Scientist: Our starting design is a nanobody against a SnoaL-like domain-containing protein from Pseudomonadota.

The target is: MTDQAFEQLLLRFTAAAEAGDGQAFAACFTPDGIYHDYIYGDHQGHADIAHMLVNLFRRDAGPDYRWEMRDPVCNGRIGYAWSLSSFTSQVPEFAGRSVVIDGMSRFGLRDGLICDYSESVNGGVAMAQLGVAAPRIEKVLQRWAKQLRERPAVQAYLQRPKGRWPGPAQ

The nanobody is: QVQLQESGGGLVQAGGSLRLSCAGSGRTSYIPTMAWFRQAPGKEREFVSSINLSTSLTVYRDSVKGRFTIARDNAANAVYLQMNSLKPEDTAVYYCAAYIGIFGGRYWGQGTQVTVSS

Co-folded model of the target and the binder:
């Protein structure tokens, strides 16, 4: 996949999310694709991904949701972009609060589509803008920390032998 | 704190029907979205259907569309899954899930076994 093709994919991806179009959003993924979301959890396959967008994400972020992927780059199998998004909260507890979030999105790519989506986002910054109380922010971050430690790649990283890192070959 | 209890599982012949129910207990929390997932032996848990309880908007897995119906139970904080034209491939443990508020995460029930014999 070229950088240009990746950019076009990301334009379709964010446009579908802004439109609340679950089918178009899911179509950006391989049939077995996985969306990893810190807030809404993991969603695998087109129906689950459409469910996440339509019944979870757009429920809370509302009709004014905007999402851009900036400076996209890929090596054909992995892509990254700077993610910038904003919304006016529809969550009853925080209704009407304006939020902007940035972060880095990681895209596993196969057959010209996304097979694995994950993100590193400033979730604490989002919760502060919503007015979430500090003890509640801490609870949410502890849950996200647990989710991070449960990832297979992170488990493997945590179990690597000390003093055995060979460094880069060059 | 939300506790979910599934019911209505059992053994049924292919072509038959079952209705699963999921009731949320106790919490004052508003449960705006509920879903059904299933897990067959040796497989990953997979999405079956969801409903937004405020708007009644539904999503279905393609393999169950037209055969299964998710709907709000007349009792508050409850949903059902009407499963018609059941196939052996629908054999799984079915889990109810609730998505409670932003940042509240996803809550799971204990699961109910559905077995479809040929």
């Amino acid at each position: 996949m070229t950088d240009q093709a990746f950019e076009q994919l990301l334009l379709r991806f964010t446009a579908a999310a802004e439109a609340g179009d679950g089918q178009a959003f899911a179509a950006c993924f391989t049939p077995d694709g996985i969306y990893h979301d810190y807030i809404y959890g993991d969603h695998q396959g087109h129906a689950d991904i459409a469910h996440m967008l339509v019944n979870l994400f757009r429920r809370d972020a509302g009709p004014d949701y905007r999402w851009e992927m900036r400076d996209p780059v890929c090596n054909g199998r992995i892509g990254y972009a700077w993610s910038l998004s904003s919304f006016t909260s529809q969550v009853p507890e925080f209704a009407g609060r304006s939020v902007v979030i940035d972060g880095m999105s990681r895209f596993g790519l196969r057959d010209g589509l996304i097979c694995d989506y994950s993100e590193s986002v400033n979730g604490g910054v989002a919760m502060a803008q919503l007015g979430v109380a500090a003890p509640r922010i801490e609870k949410v971050l502890q849950r996200w920390a647990k989710q991070l430690r449960e990832r297979p790649a992170v488990q493997a990283y945590l179990q690597r032998p000390k003093g055995r890192w060979p460094g880069p070959a060059q | 704190q939300v506790q979910l209890q599934e019911s209505g599982g059992g053994l049924v012949q292919a072509g038959g029907s079952l209705r699963l129910s999921c009731a949320g207990s106790g919490r004052t929390s508003y449960i705006p979205t509920m879903a059904w997932f299933r897990q067959a032996p040796g497989k990953e848990r997979e999405f079956v259907s969801s409903i937004n309880l405020s708007t009644s908007l539904t999503v279905y897995r393609d393999s169950v569309k037209g055969r299964f119906t998710i709907a709000r139970d007349n009792a508050a904080n409850a949903v059902y899954l009407q499963m018609n034209s059941l196939k052996p491939e629908d054999t799984a443990v079915y889990y109810c899930a609730a998505y409670i508020g932003i940042f509240g995460g996803r809550y799971w029930g204990q699961g109910t076994q559905v077995t479809v014999s040929s």

How does it sit?

Colleague: All structures and outcomes here are predictions, with no affinity measurements behind them. Numbering is sequential along each chain rather than by an antibody scheme.

The nanobody lies against a helical stretch of the target. Its framework F47 rests on target A47, D48 and H51, while its S50, V59 and Y99 also gather around H51. Binder T33, S50 and L57 hydrogen-bond to target N55. In CDR3, I102 meets target V91 and F94, and F103 sits among target I39, M127, L130 and V140.

Scientist: What does A35->N do? That CDR1 alanine only grazes target H51.

Colleague: It is expected to hurt badly. The design has no reliable pose, so there are no new contacts to describe. A larger, polar side chain may fit poorly in the space alanine occupies.

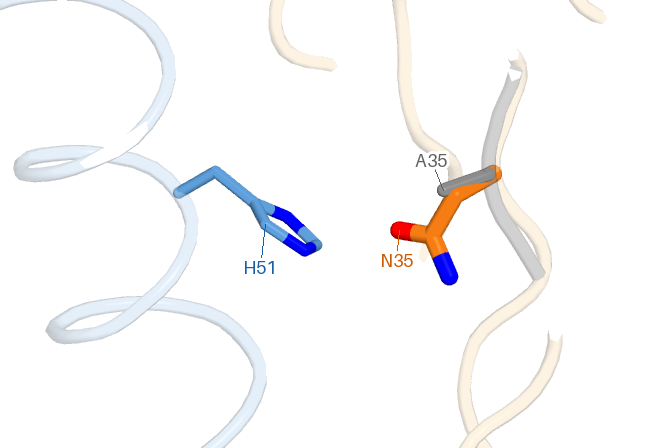
Binder A35->N beside target H51, with the old side chain gray, the new one orange and target residues blue. Each close-up shows one of several predicted models, with close polar atoms joined by dashes; the text follows the consensus of the predictions, so the two can differ.

Scientist: And I51->Q in CDR2, where isoleucine brushes target N55?

Colleague: No real change is expected. Glutamine stays just as marginal to N55, and binder F103 loses contact with target L130. Position 51 seems to contribute little directly.

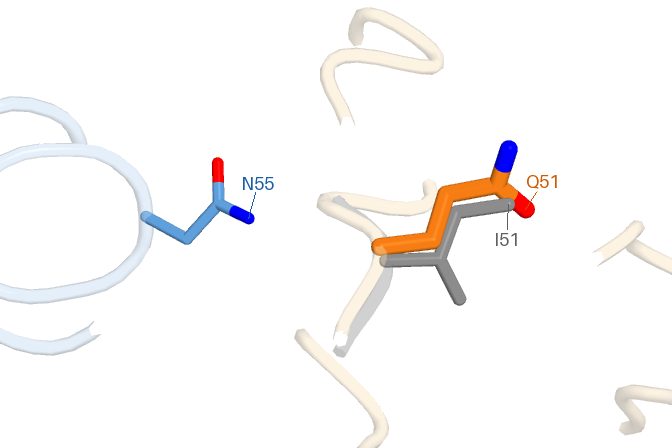
Binder I51->Q beside target N55.

Scientist: G101 in CDR3 has no lasting contact with the target. What about G101->Y?

Colleague: That is expected to help, and this design becomes the current lead. Tyrosine lies against target R59, V91 and P92, and binder V59 also picks up target V54. The ring probably covers nonpolar surface that glycine cannot reach, including the hydrocarbon part of the arginine.

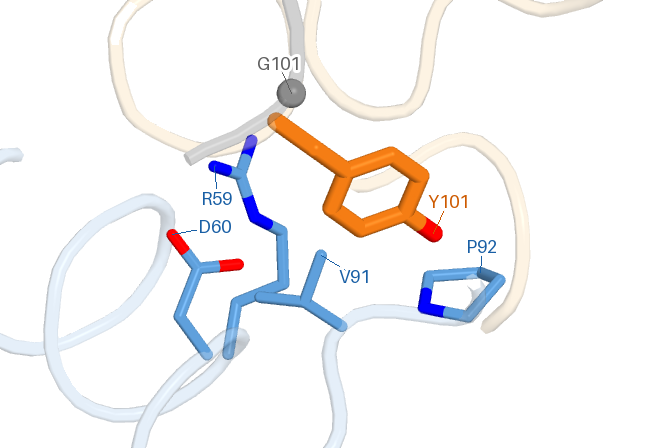
Binder G101->Y with target R59, D60, V91 and P92.

Scientist: From there, what about T58->L with Y101->Q? Threonine skims target N55, and the tyrosine has the contacts you just described.

Colleague: The pair is expected to hurt. Leucine still only skims N55, and glutamine finds no steady partner. Binder V59 loses target V54, although binder Y30 gains target P92 and Y99 gains a backbone hydrogen bond to target R59. Losing the ring is the likely cost, but T58->L could contribute.

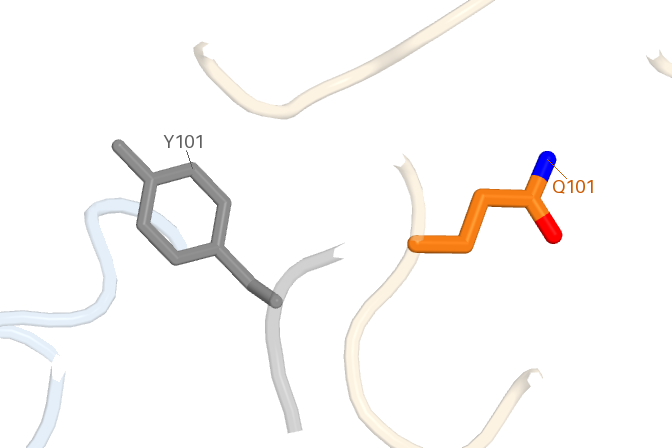
Binder Y101->Q, with the old binder laid onto the new pose and no target residue near enough to draw.

Scientist: How does I100->R fare? This CDR3 isoleucine hardly reaches target R59.

Colleague: It is expected to make little difference, so it isn't kept. Backbone hydrogen bonds form from binder R100 to target R59 and from binder I102 to target D60. Binder F103 gains target W144, while V59 loses target V54. Extra contacts need not add up to better predicted binding.

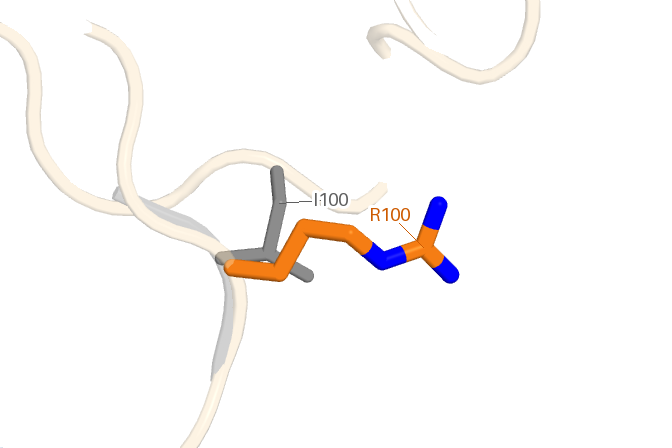
Binder I100->R, with no target residue close enough to draw.

Scientist: Take L57->F with Y99->N. Leucine rests on target V54, with a backbone hydrogen bond to N55. Tyrosine lies against target H51 and L56 and hydrogen-bonds to the histidine.

Colleague: Together they are expected to hurt severely, and no trustworthy pose emerges. Phenylalanine might crowd the helix, or asparagine might be too short to replace the ring, but the two effects can't be separated.

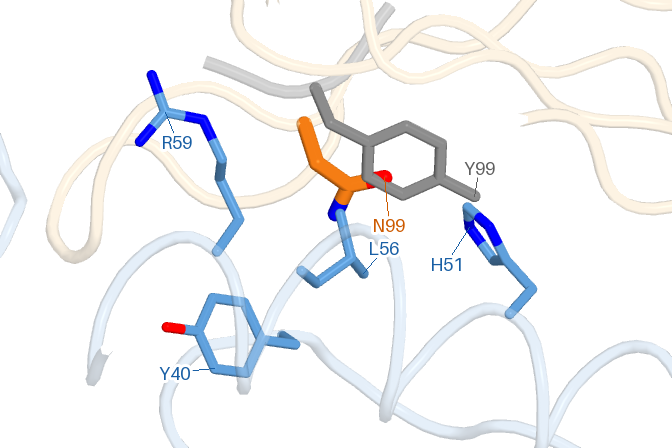
Binder Y99->N with target Y40, H51, L56 and R59.

Scientist: What about V59->L in CDR2? Valine touches target H51 and V54.

Colleague: It is expected to hurt a great deal. Leucine keeps both partners, but binder L57 loses its backbone hydrogen bond to target N55, while binder R106 gains a bond to the backbone of target D42. Perhaps the longer side chain nudges CDR2 out of its close fit on the helix.

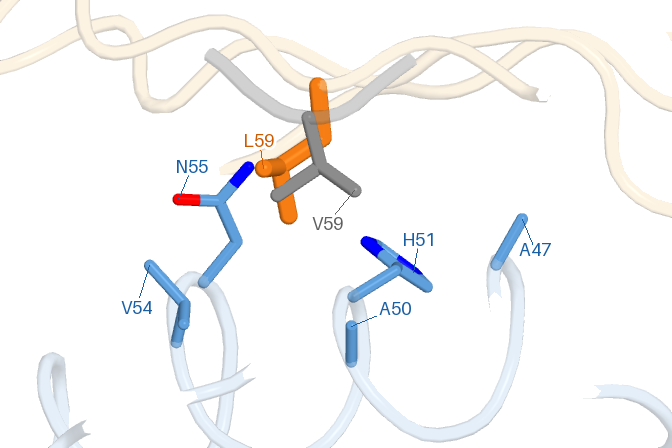
Binder V59->L with target A47, A50, H51, V54 and N55.

Scientist: And I100->F with I102->M? In the current lead, I100 grazes target R59, and I102 sits against target I39, D60 and V91.

Colleague: This combination is expected to help, and it becomes the current lead, with Y101 retained. Methionine keeps those partners, adds target F87 and makes a backbone hydrogen bond to D60. F100 makes one to R59, while binder Y99 loses its hydrogen bond to target H51.

Flexible methionine may reach further into the nonpolar patch, though neither mutation can take the credit alone. Similar backbone bonds appear with I100->R without benefit, so they are unlikely to be the whole explanation.

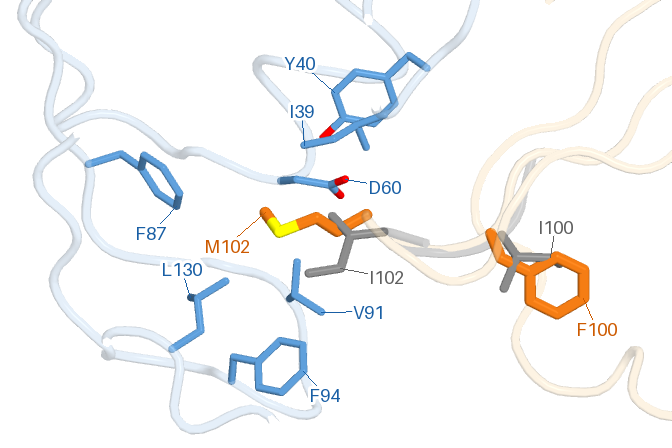
Binder I102->M and I100->F with target I39, Y40, D60, F87, V91, F94 and L130.

Scientist: Binder F103 now nestles among target I39, F94, M127, L130, V140 and W144, with a backbone hydrogen bond to R143. What does F103->Y do?

Colleague: It is expected to hurt. Tyrosine loses F94 but holds the rest. The pocket is largely hydrophobic, so the added hydroxyl probably gives up water without finding a good partner in return.

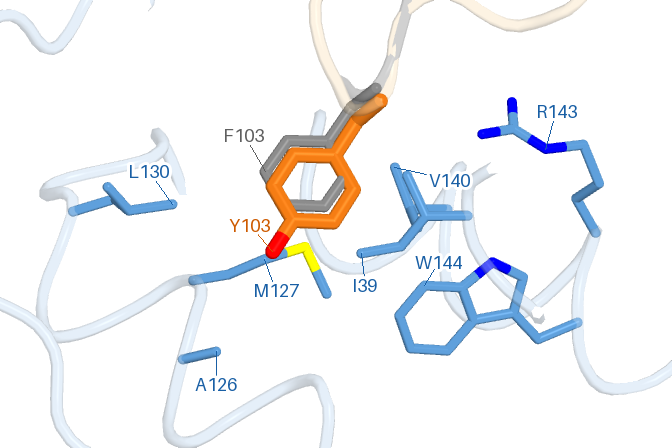
Binder F103->Y with target I39, M127, L130, V140, R143 and W144.

Scientist: Back at I51, on the fringe of target N55, what about I51->T?

Colleague: Predicted binding stays about level. Threonine remains on that fringe, and neighboring binder N52 settles against N55. A smaller, polar residue seems tolerated, but the current lead keeps isoleucine.

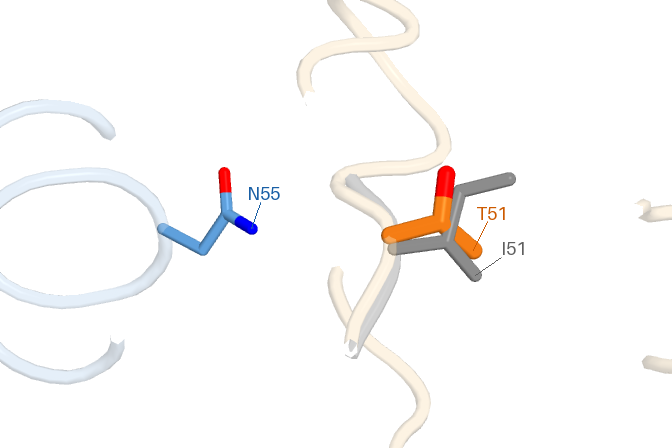
Binder I51->T beside target N55.

Scientist: In CDR1, consider S29->G with P32->G. Serine has no stable contact, and proline leans on target R59.

Colleague: The pair is expected to be neutral. G29 has no regular partner either, and G32 only brushes R59. That suggests the proline's contact is dispensable.

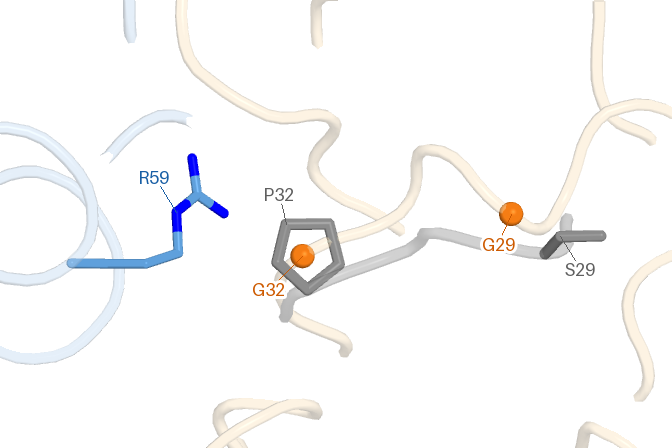
Binder P32->G and S29->G with target R59.

Scientist: What if the ring in that pocket between target I39, F94 and W144 is replaced through F103->M?

Colleague: That is expected to hurt. Methionine keeps target F94, M127, V140 and the backbone bond to R143, and adds V132, but loses I39, L130 and W144. Binder M102 picks up target L130 and stops packing against D60. Taken with the tyrosine result, this suggests the pocket prefers a broad, wholly nonpolar ring.

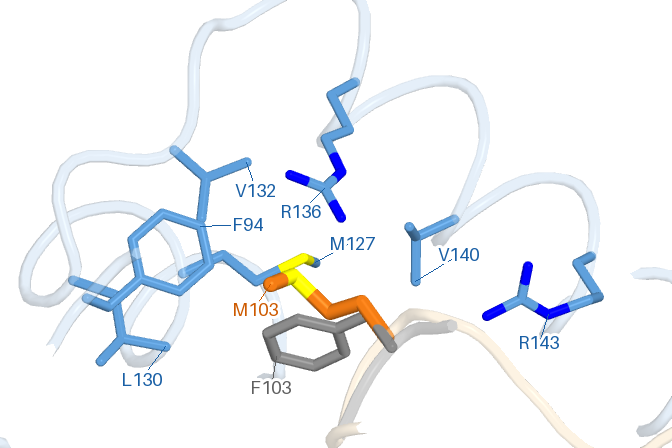
Binder F103->M with target F94, M127, L130, V132, R136, V140 and R143.

Scientist: How about N52->D with Y99->R? Asparagine lightly touches target N55 and R59. Tyrosine rests on target H51 and L56, with a backbone hydrogen bond to R59.

Colleague: They are expected to hurt greatly. D52 forms a salt bridge with R59, and R99 meets target Y40 and L56 and hydrogen-bonds to the backbone of I39. Binder I31 gains a backbone bond to R59, but P32 loses R59 and binder F37 loses target D48. Both designs that replace Y99 do far worse, which suggests its ring against H51 matters, although each carries another mutation.

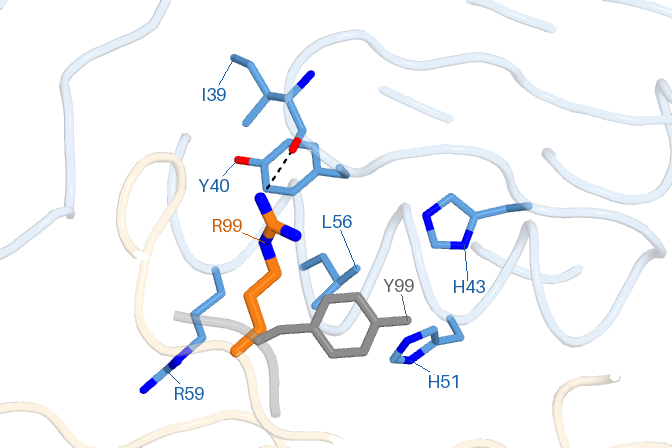
Binder Y99->R with target I39, Y40, H43, H51, L56 and R59.

Scientist: And I51->N, again at the isoleucine that skims target N55?

Colleague: It is expected neither to help nor to hurt. Asparagine also just skims N55, while binder N52 comes against target N55 and R59. All three replacements fit the idea that this side chain has little part in the interface.

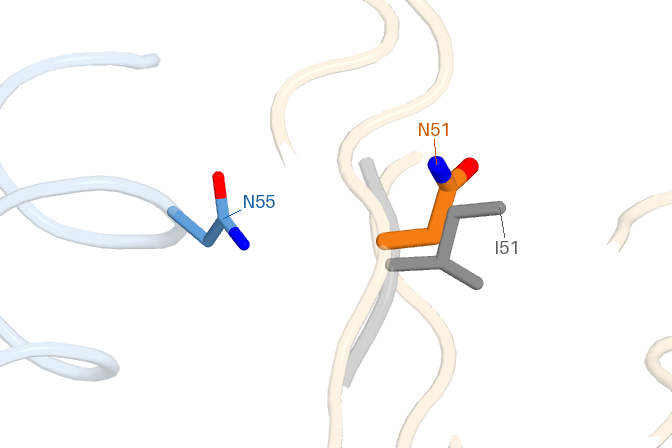
Binder I51->N beside target N55.

Scientist: R106 in CDR3 makes glancing contact with target Y40 and D42. What comes of R106->L?

Colleague: Little change is expected. Leucine has no persistent contact, so the arginine's charge and reach appear to add little.

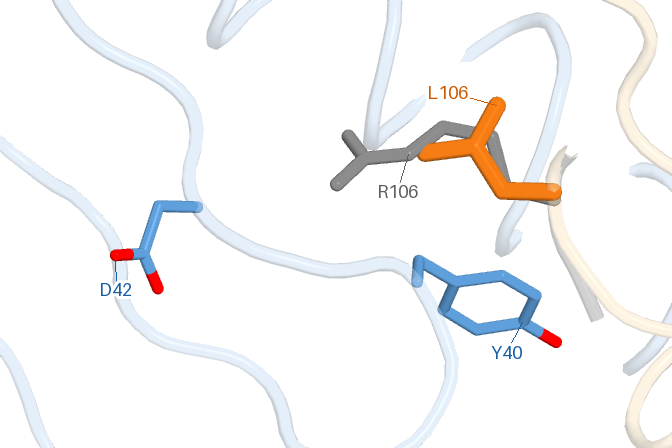
Binder R106->L with target Y40 and D42.

Scientist: What about P32->D with Y101->G? Both original residues touch target R59, and the tyrosine also covers V91 and P92.

Colleague: This design is expected to hurt binding sharply. Aspartate lies against R59 and forms a salt bridge with it, but sits near the like charge of target D60. Glycine scarcely reaches R59 and D60. Binder L57 and F100 lose their backbone bonds to the target, although binder N52 and Y99 gain hydrogen bonds to target N55 and H51, respectively. Removing the ring undoes an earlier gain, and charge repulsion may add to the cost.

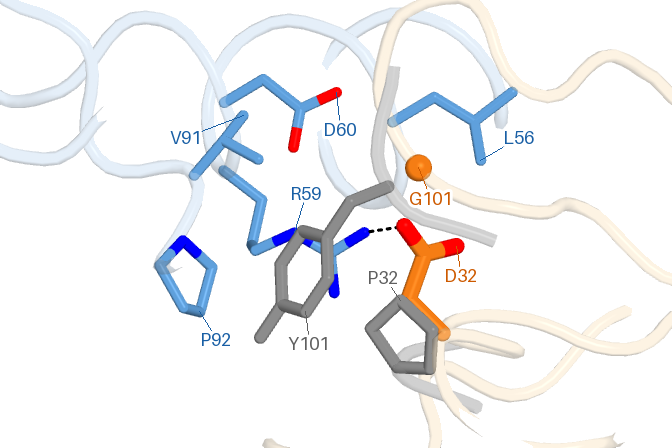
Binder Y101->G and P32->D with target L56, R59, D60, V91 and P92.

Scientist: And S54->R, at a CDR2 serine with no steady target partner?

Colleague: The expected effect is negligible. Arginine finds no partner either, probably because this position lies outside the binding surface.

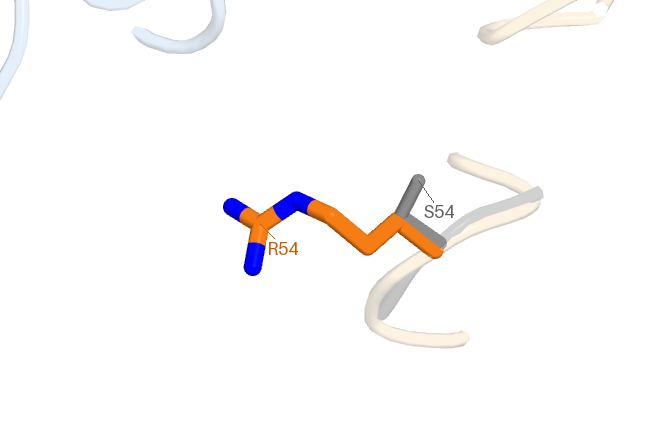
Binder S54->R, with no target residue near enough to draw.

Scientist: Which design is best overall?

Colleague: The one carrying I100->F, G101->Y and I102->M. It is predicted to be far better than the start, with a confidently modelled interface.

Its sequence is: QVQLQESGGGLVQAGGSLRLSCAGSGRTSYIPTMAWFRQAPGKEREFVSSINLSTSLTVYRDSVKGRFTIARDNAANAVYLQMNSLKPEDTAVYYCAAYFYMFGGRYWGQGTQVTVSS

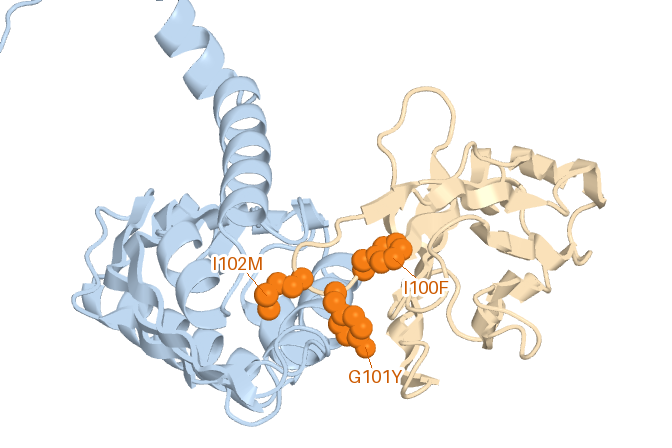
The final complex, with the target pale blue, the binder pale orange and the side chains changed from the start as orange spheres.

Scientist: So what does this target want from a binder?

Colleague: The predictions favor a CDR3 that covers nonpolar surface: tyrosine at 101 over target R59, V91 and P92, and phenylalanine at 103 in the hydrophobic pocket. They favor F100 and M102 as a pair, with the methionine reaching target F87. Along the target helix bearing H51 and N55, they support keeping binder A35 small, V59 compact and, less certainly, Y99 aromatic. Binder T33, F47, S50 and L57 also hold that face, though none is varied alone, while positions 51, 54 and 106 tolerate the replacements tried.

They argue against asparagine at 35, leucine at 59, removing the ring at 101, and tyrosine or methionine at 103. They also discourage giving up aromatic packing while adding a salt bridge to target R59, since both designs that do so fare far worse.